User: What surface does this minibinder cover on its target, a TIGR03668 family PPOX class F420-dependent oxidoreductase from Minwuia?

Target: MISKEEREFVLRRPLGHLGTADAGAAPHVMPVCFALEAAEIFIPIDEKPKGGDIRRLKRLRNIADNPRVCLMVDRYDPDWSGLGWVMLRGAAAIWERAADRAGAIELLRARYVQYQSMDLETRPLIVIRVDNVSSWGDLSR

Starting binder: SAEEEEQAAKDKFVDLLHNAGDDERDLIVAAGKDYAEKSGDKDTIDTVKLLEQAFDNGDSAAFVHSILVLIVFLQDDAN

Predicted complex (target, then binder):
């Protein structure tokens, strides 16, 4: 269950860090854009990998082998009373075409004007069903 | 080669996105425009235009937002 304060903290921030792992538990962390609605996180695939094969992306290979993922959203402040973070854990699925997950593209375009002219519809989409949330620090900003 | 020049422009832009100081925002924009031109990629061109627009308008929040999105857009999730 994501609290109102945790949700607001997460949504104020444009960037999260997605943690994935392979079958051998080797970790991988990448910055991502995301949207959050109810208990679902939507992460688009917007980079253009070398060789054109989007399936070479390590995060996608990891999710296929191990669906347990984490999204970390934080604020650093040199005044440490201003530190805060929210960690969202859950199971990820890959939708081969973002258009097949209703509403996700609209949520992403509402958060990131950069996506309004970008063809997201035919690209993969990572959908995380959040089942565990932890947080710490000052979540009021 | 043109491919090598494009990659060098990308590397320079990515480096500035991560490492440029607040007083170097004009260098970020210039490098972004150079990469966008060499790449010919519509999404890159459009996104760099938004970065330049935020810079020209003095909209620091939009500028930082554009930086963060470009970092994600240009990352290389290699094997």
């Amino acid at each position: 269950m994501i609290s109102k304060e945790e949700r607001e903290f997460v949504l104020r921030r444009p960037l999260g860090h997605l943690g994935t792992a392979d079958a051998g538990a080797a970790p991988h962390v990448m910055p991502v854009c995301f949207a959050l609605e109810a208990a679902e996180i939507f992460i688009p695939i917007d980079e253009k990998p070398k060789g054109g094969d989007i399936r070479r992306l390590k995060r996608l290979r990891n999710i296929a082998d191990n669906p347990r993922v984490c999204l970390m959203v934080d604020r650093y402040d040199p005044d440490w009373s201003g530190l805060g973070w929210v960690m969202l854990r859950g199971a990820a699925a890959i939708w081969e075409r973002a258009a097949d997950r209703a509403g996700a593209i609209e949520l992403l375009r509402a958060r990131y004007v950069q996506y309004q002219s970008m063809d997201l519809e035919t690209r993969p989409l990572i959908v995380i069903r959040v089942d565990n949330v932890s947080s710490w620090g000052d979540l009021s900003r | 080669s043109a491919e090598e020049e494009e990659q060098a422009a990308k590397d320079k832009f990515v480096d500035l996105l991560h490492n440029a100081g607040d007083d170097e925002r004009d260098l970020i924009v210039a490098a972004g425009k150079d990469y966008a031109e060499k790449s010919g990629d519509k999404d890159t061109i459009d996104t760099v235009k938004l970065l330049e627009q935020a810079f020209d308008n003095g909209d620091s929040a939009a500028f930082v937002h554009s930086i963060l999105v470009l970092i994600v857009f240009l990352q290389d999730d290699a094997n």

Model: It covers the target's strand residues H28, M30, P31 and V32, neighboring C33, a charged loop from D46 to K48, a basic stretch around R59, and a patch including Y112, Q114 and M118. The binder meets these mainly with its fourth helix and tail, assisted by its third helix. All structures and binding effects here are computed, not measured, and may be mistaken.

User: The first round makes H65->Q and L68->Y in the binder's fourth helix. H65 rests on the target's Y112, while L68 grazes its P14 and L15. What happens?

Model: The pair is predicted to improve binding and becomes the reference, the design that later substitutions build on. Q65 keeps that contact and hydrogen-bonds to the target's Q114, while the larger Y68 settles against P14 and L15. Either gain could be responsible.

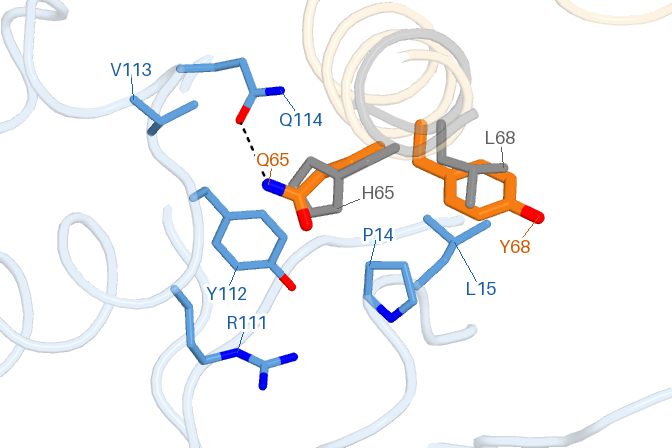
H65->Q and L68->Y near the target's P14, L15, Y112 and Q114, with old side chains gray, new ones orange and target residues blue. Only one of the repeated predictions is pictured each time, with dashes for its possible hydrogen bonds; the text follows the consensus of the predictions, so the two can differ.

User: Next come S66->Q and V72->H in that helix. S66 hydrogen-bonds to the target's Q114, and V72 sits against its P31, V32 and C33.

Model: They are predicted to impair binding severely. No reliable complex emerges, so any reason is a guess, but histidine may be too bulky and polar for valine's site.

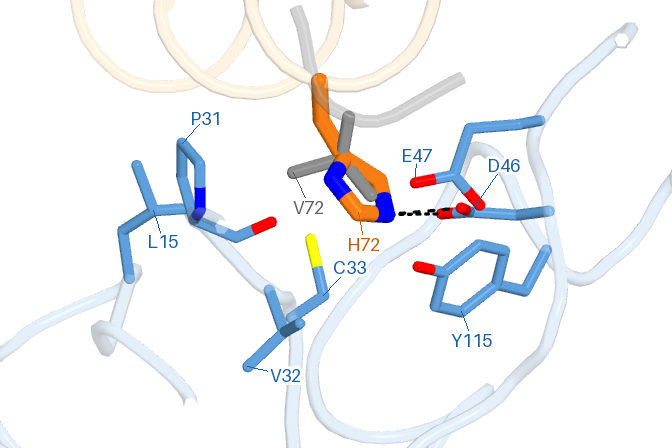
V72->H beside the target's P31, V32 and C33.

User: What about D41->E and I71->V? Loop residue D41 forms a salt bridge with the target's K48, and I71 brushes its P31.

Model: Conservative as they look, the result is far inferior by the score. The binder's placement becomes uncertain, leaving no contacts to explain why.

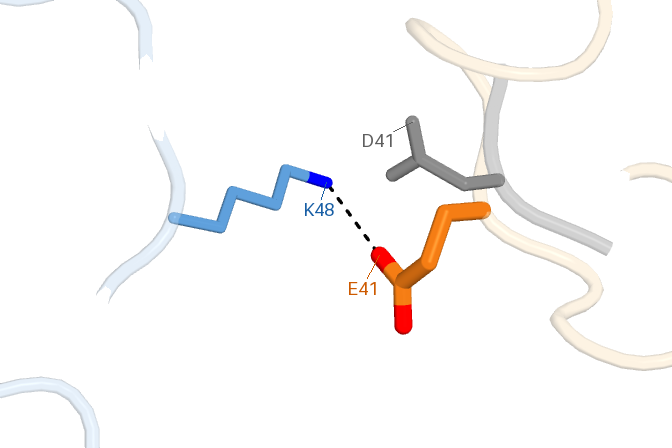
D41->E near the target's K48.

User: And D34->E in the second helix, with A78->D in the tail? Neither original residue touches the target consistently.

Model: This is predicted to be neutral, and the reference stays. The replacements make no lasting contact either, which probably explains it.

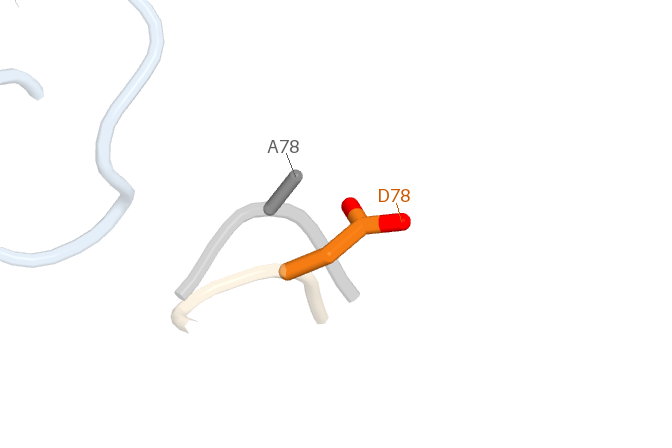
A78->D, with no target residue close enough to draw.

User: Now A2->P and V69->F. A2, in the first helix, has no stable contact; V69, in the fourth, lies against the target's Y112 and Q114.

Model: These are predicted to strengthen binding, and both enter the reference. F69 keeps valine's partners and also reaches the target's C33, Y115 and M118. Some contacts lapse, including the salt bridge from binder D43 to target K48. The ring plausibly fills a hollow that valine leaves open, although P2, still without contacts, could contribute.

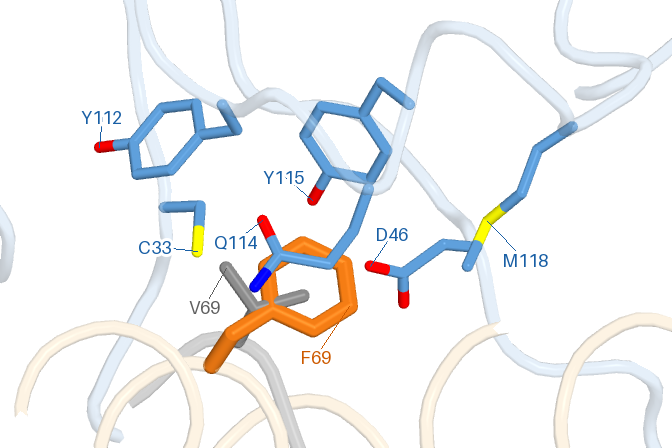
V69->F among the target's C33, Y112, Q114, Y115 and M118.

User: Suppose F69->M comes with V72->S, changing that ring and the valine on the target's P31, V32 and C33.

Model: That is expected to hurt badly, and no dependable binding mode remains. Giving up a rigid ring and a nonpolar branch together may remove too much packing.

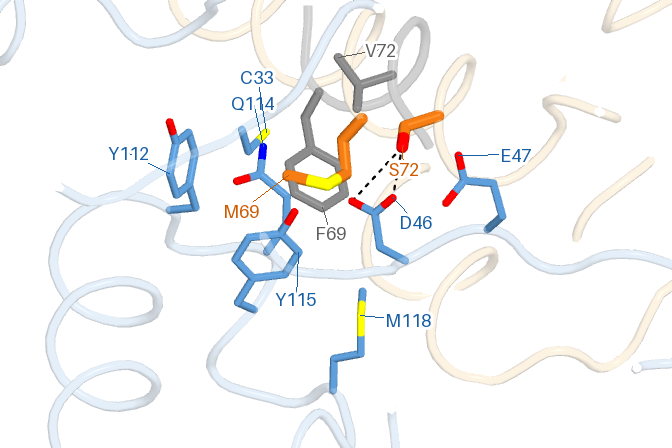
F69->M and V72->S near the target's C33, Y112, Y115 and M118.

User: How about D43->W and N79->W? D43, in the third helix, touches the target's M118 and pairs with its R123. Terminal N79 skims its K58 and R61.

Model: The round is predicted to be strongly deleterious. W43 lies against the target's D46, M118, D119 and R123, and W79 against its R56, K58 and R61. However, the salt bridge disappears, as does a hydrogen bond from binder K42 to the target's S117 backbone. Added bulk seems a poor trade for these polar links.

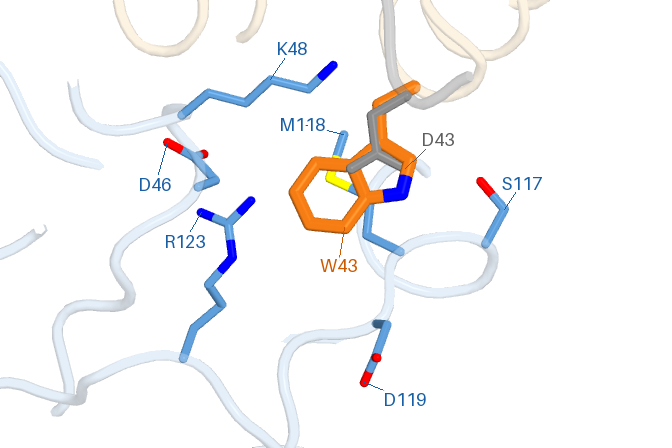
D43->W near the target's D46, M118, D119 and R123.

User: Then F69->V and F73->Y, both in the fourth helix? F69 spans the target's C33, Y112, Q114, Y115 and M118; F73 leans on its D46 and M118.

Model: They are predicted to weaken binding. V69 retains only the target's Q114, while Y73 keeps its partners and adds E47. Lost packing at 69 is the likelier cause, consistent with the earlier gain when phenylalanine arrived.

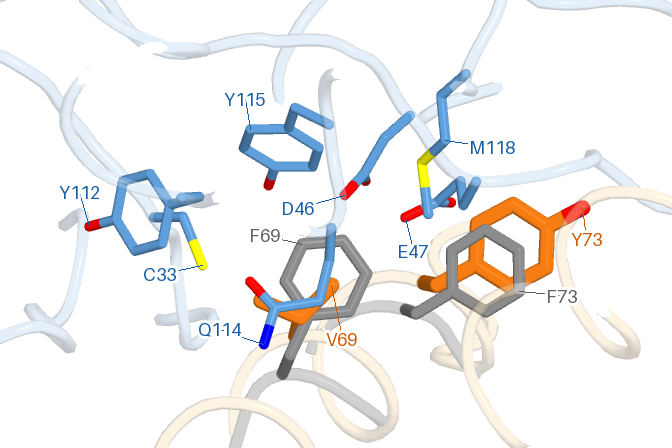
F69->V and F73->Y near the target's C33, D46, E47, Q114 and M118.

User: Consider D46->G and D77->Q. The binder's D46 just reaches the target's S117. D77, in the tail, hydrogen-bonds to the target's H28 and its K58 and R59 backbone, forms a salt bridge with R59, and touches M30 and L57.

Model: This design is inferior by the score. Q77 keeps only the target's L57, and G46 has no steady partner. Losing aspartate's charged network probably matters, though glycine may also loosen the third helix.

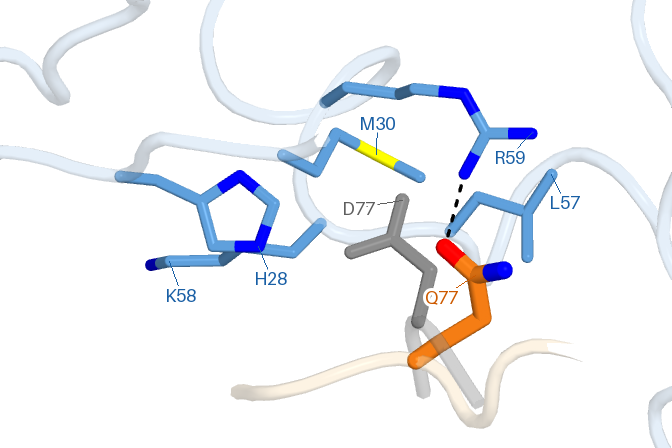
D77->Q near the target's H28, L57, K58 and R59.

User: What of L50->E with F69->M? L50, in the third helix, rests on the target's Q114, which F69 also covers along with the surrounding hollow.

Model: A large loss of binding is predicted, with no trustworthy placement. Putting a charge where leucine packs may be costly, but the ring's removal could equally be to blame.

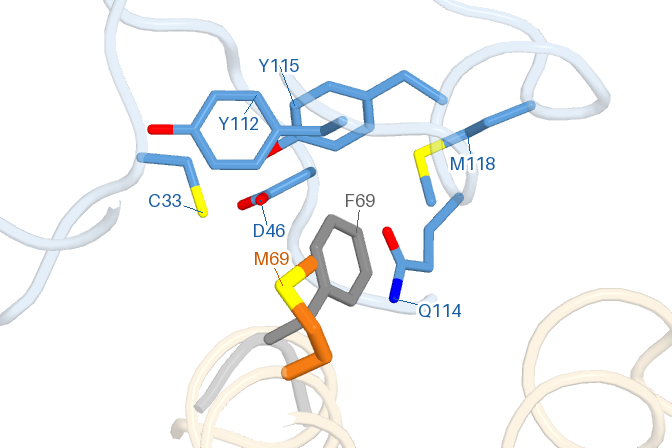
F69->M near the target's C33, Y112, Q114, Y115 and M118.

User: Next are T47->Y and A78->Q. T47, in the third helix, lightly touches the target's Q114 and M118; A78 now grazes its R56 and R61.

Model: Together they are predicted to impair binding greatly. Y47 presses on both of threonine's neighbors and hydrogen-bonds to the target's Q114 backbone, while Q78 hardly engages. Binder K42, D43 and F69 each lose contact, suggesting that tyrosine displaces existing interactions.

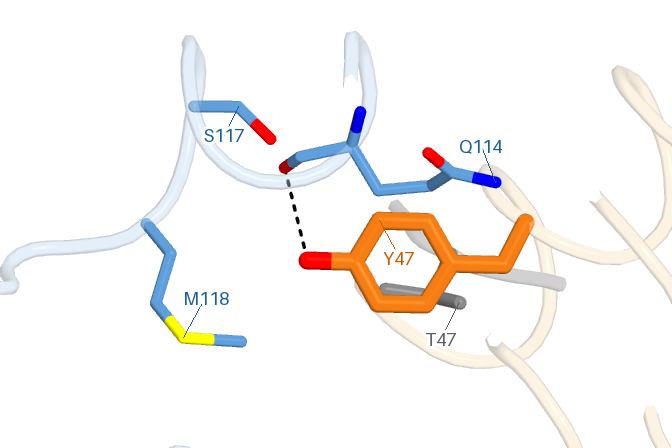
T47->Y beside the target's Q114, S117 and M118.

User: And D77->Y with N79->W? D77 holds its network around the target's H28 and R59, and N79 skims its K58 and R61.

Model: These are expected to hurt. Y77 touches the target's E47 and L57, and W79 its R56, K58 and R61. That packing apparently cannot replace aspartate's hydrogen bonds and salt bridge.

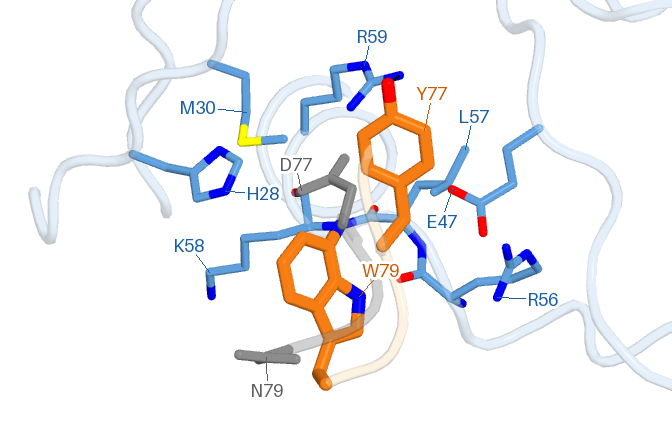
D77->Y and N79->W near the target's H28, R56, L57, K58 and R59.

User: What follows from D43->Y and V72->W? D43 meets the target's M118 and R123, and V72 its P31, V32 and C33.

Model: The outcome is much inferior by the score, and the complex cannot be modelled with confidence. Tryptophan may overfill valine's site, and tyrosine cannot supply the salt bridge.

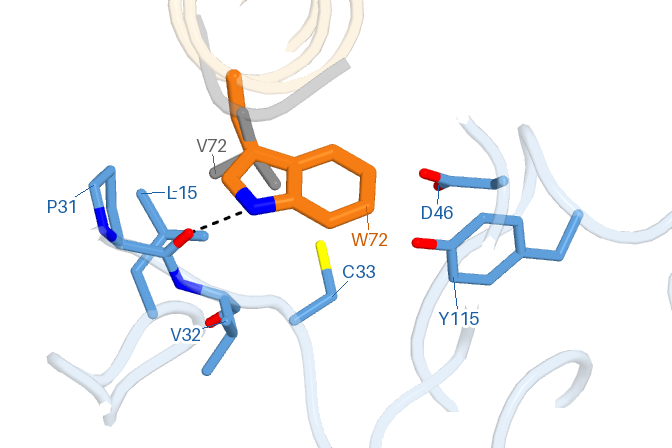
V72->W near the target's P31, V32 and C33.

User: Now T47->Y comes with F73->H. T47 brushes the target's Q114 and M118, and F73 contacts its D46 and M118.

Model: The combination is predicted to be deleterious. Y47 lies on Q114 and M118 again. H73 hydrogen-bonds to the target's D46 and E47 backbone and touches P49, but leaves M118, as do binder D43 and F69. Disturbed packing around that methionine may outweigh the new bonds.

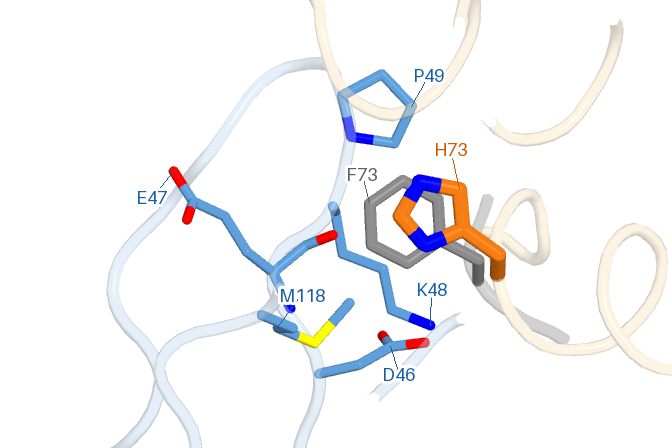
F73->H near the target's D46, E47, P49 and M118.

User: How do D46->H and F73->N fare? Binder D46 is marginally in contact with the target's S117, and F73 with more substance against its D46 and M118.

Model: They are predicted to weaken binding sharply. H46 hydrogen-bonds to the target's S117, but binder K42 loses its bond there, and N73 merely grazes the target's C33 and Y115. Asparagine is probably too small and polar to stand in for the ring.

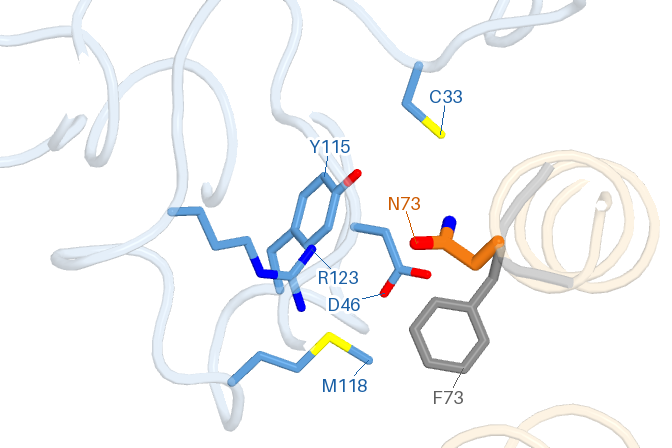
F73->N near the target's C33, D46, Y115 and M118.

User: What about F73->L, at that same site, with Q75->E? Tail residue Q75 lies on the target's M30 and P31, hydrogen-bonding to the P31 backbone.

Model: Binding is predicted to weaken. L73 keeps the target's M118 but not its D46. E75 keeps its packing but loses the bond, as expected of a carboxylate, which cannot donate to a backbone carbonyl. Either loss could matter.

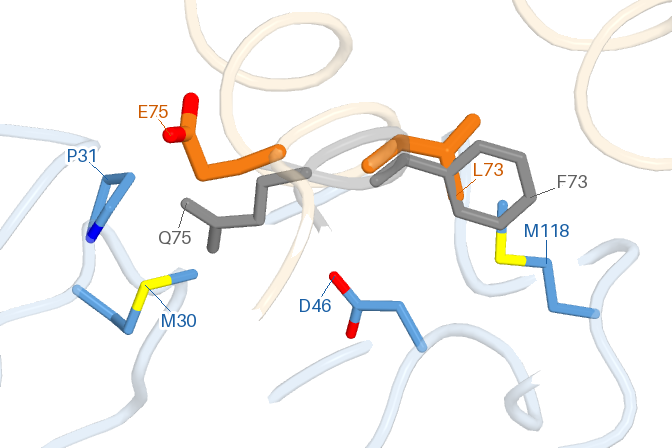
Q75->E and F73->L near the target's M30, P31, D46 and M118.

User: Take Q65->M and D77->E. Q65 hydrogen-bonds to the target's Q114, and D77 to its H28 and the K58 and R59 backbone, besides the R59 salt bridge.

Model: This is expected to hurt considerably. M65 trades its hydrogen bond for packing on the target's P14 and Y112. E77 preserves the salt bridge but loses the hydrogen bonds, suggesting that length matters here as well as charge.

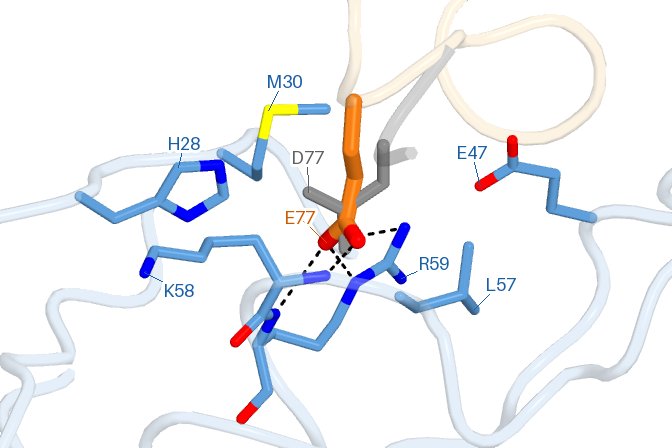
D77->E near the target's H28, M30, L57 and R59.

User: And F73->L with A78->L? F73 rests on the target's D46 and M118, while A78 scarcely reaches its R56 and R61.

Model: They are predicted to be highly deleterious. L78 gains packing on the target's P49, R56 and L57, but L73 leaves M118, and binder Q65, F69 and D77 each lose an interaction. Accommodating the leucines may shift the helix and tail.

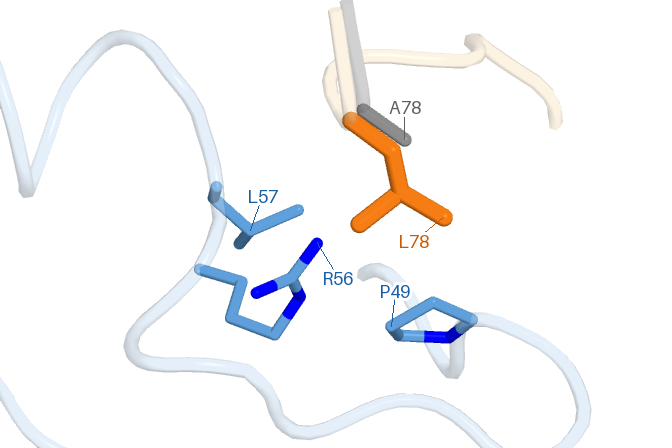
A78->L near the target's P49, R56 and L57.

User: What do V72->Y and D76->G do? V72 sits on the target's P31, V32 and C33, and tail residue D76 lies near the like-charged target E47.

Model: They are predicted to impair binding substantially. G76 removes the repulsion, and Y72 reaches the target's L15 and hydrogen-bonds to its D46, but leaves V32. Binder F69, Q75 and D77 also lose contacts. The ring may wedge the surfaces apart, or glycine may slacken the tail.

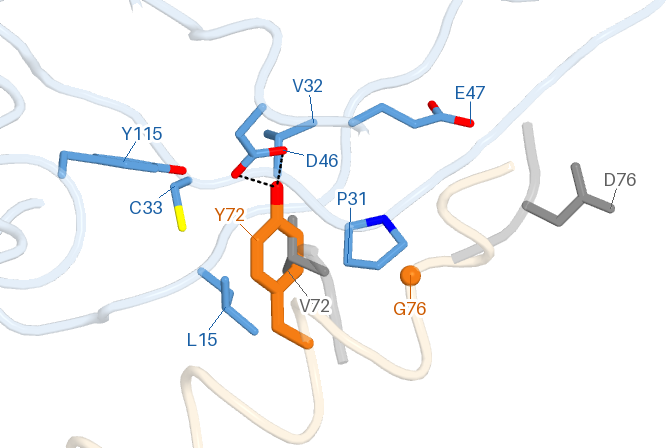
V72->Y and D76->G near the target's L15, P31, C33, D46 and E47.

User: Which design is best overall, and what does this target want?

Model: The reference carrying A2->P, H65->Q, L68->Y and V69->F is far superior to the start by the score, with a confidently modelled interface.

Final binder: SPEEEEQAAKDKFVDLLHNAGDDERDLIVAAGKDYAEKSGDKDTIDTVKLLEQAFDNGDSAAFVQSIYFLIVFLQDDAN

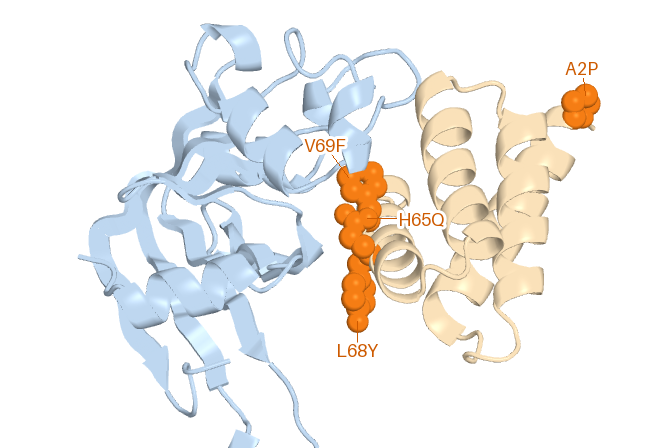
The whole final complex, target pale blue and binder pale orange, with side chains that differ from the start as orange spheres.

Since substitutions come in pairs, single-position preferences are inferences. The predictions favor a nonpolar core on the fourth helix: phenylalanine at 69 against the target's C33, Y112, Y115 and M118, compact valine at 72 on its P31 to C33, and phenylalanine at 73 on its D46 and M118. Alongside, Y68 covers the target's L15 and L50 its Q114.

Around that core, they favor precisely fitted polar groups: glutamine at 65 for the target's Q114, glutamine at 75 for its P31 backbone, aspartate at 43 for its R123, and short, charged aspartate at 77 for its H28, K58 and R59.

They disfavor bulky or polar replacements at 72, giving up phenylalanine at 69 or 73, replacing D77 even with glutamate, and large rings at 43, 47 or 79, where added contacts come with the loss of existing ones.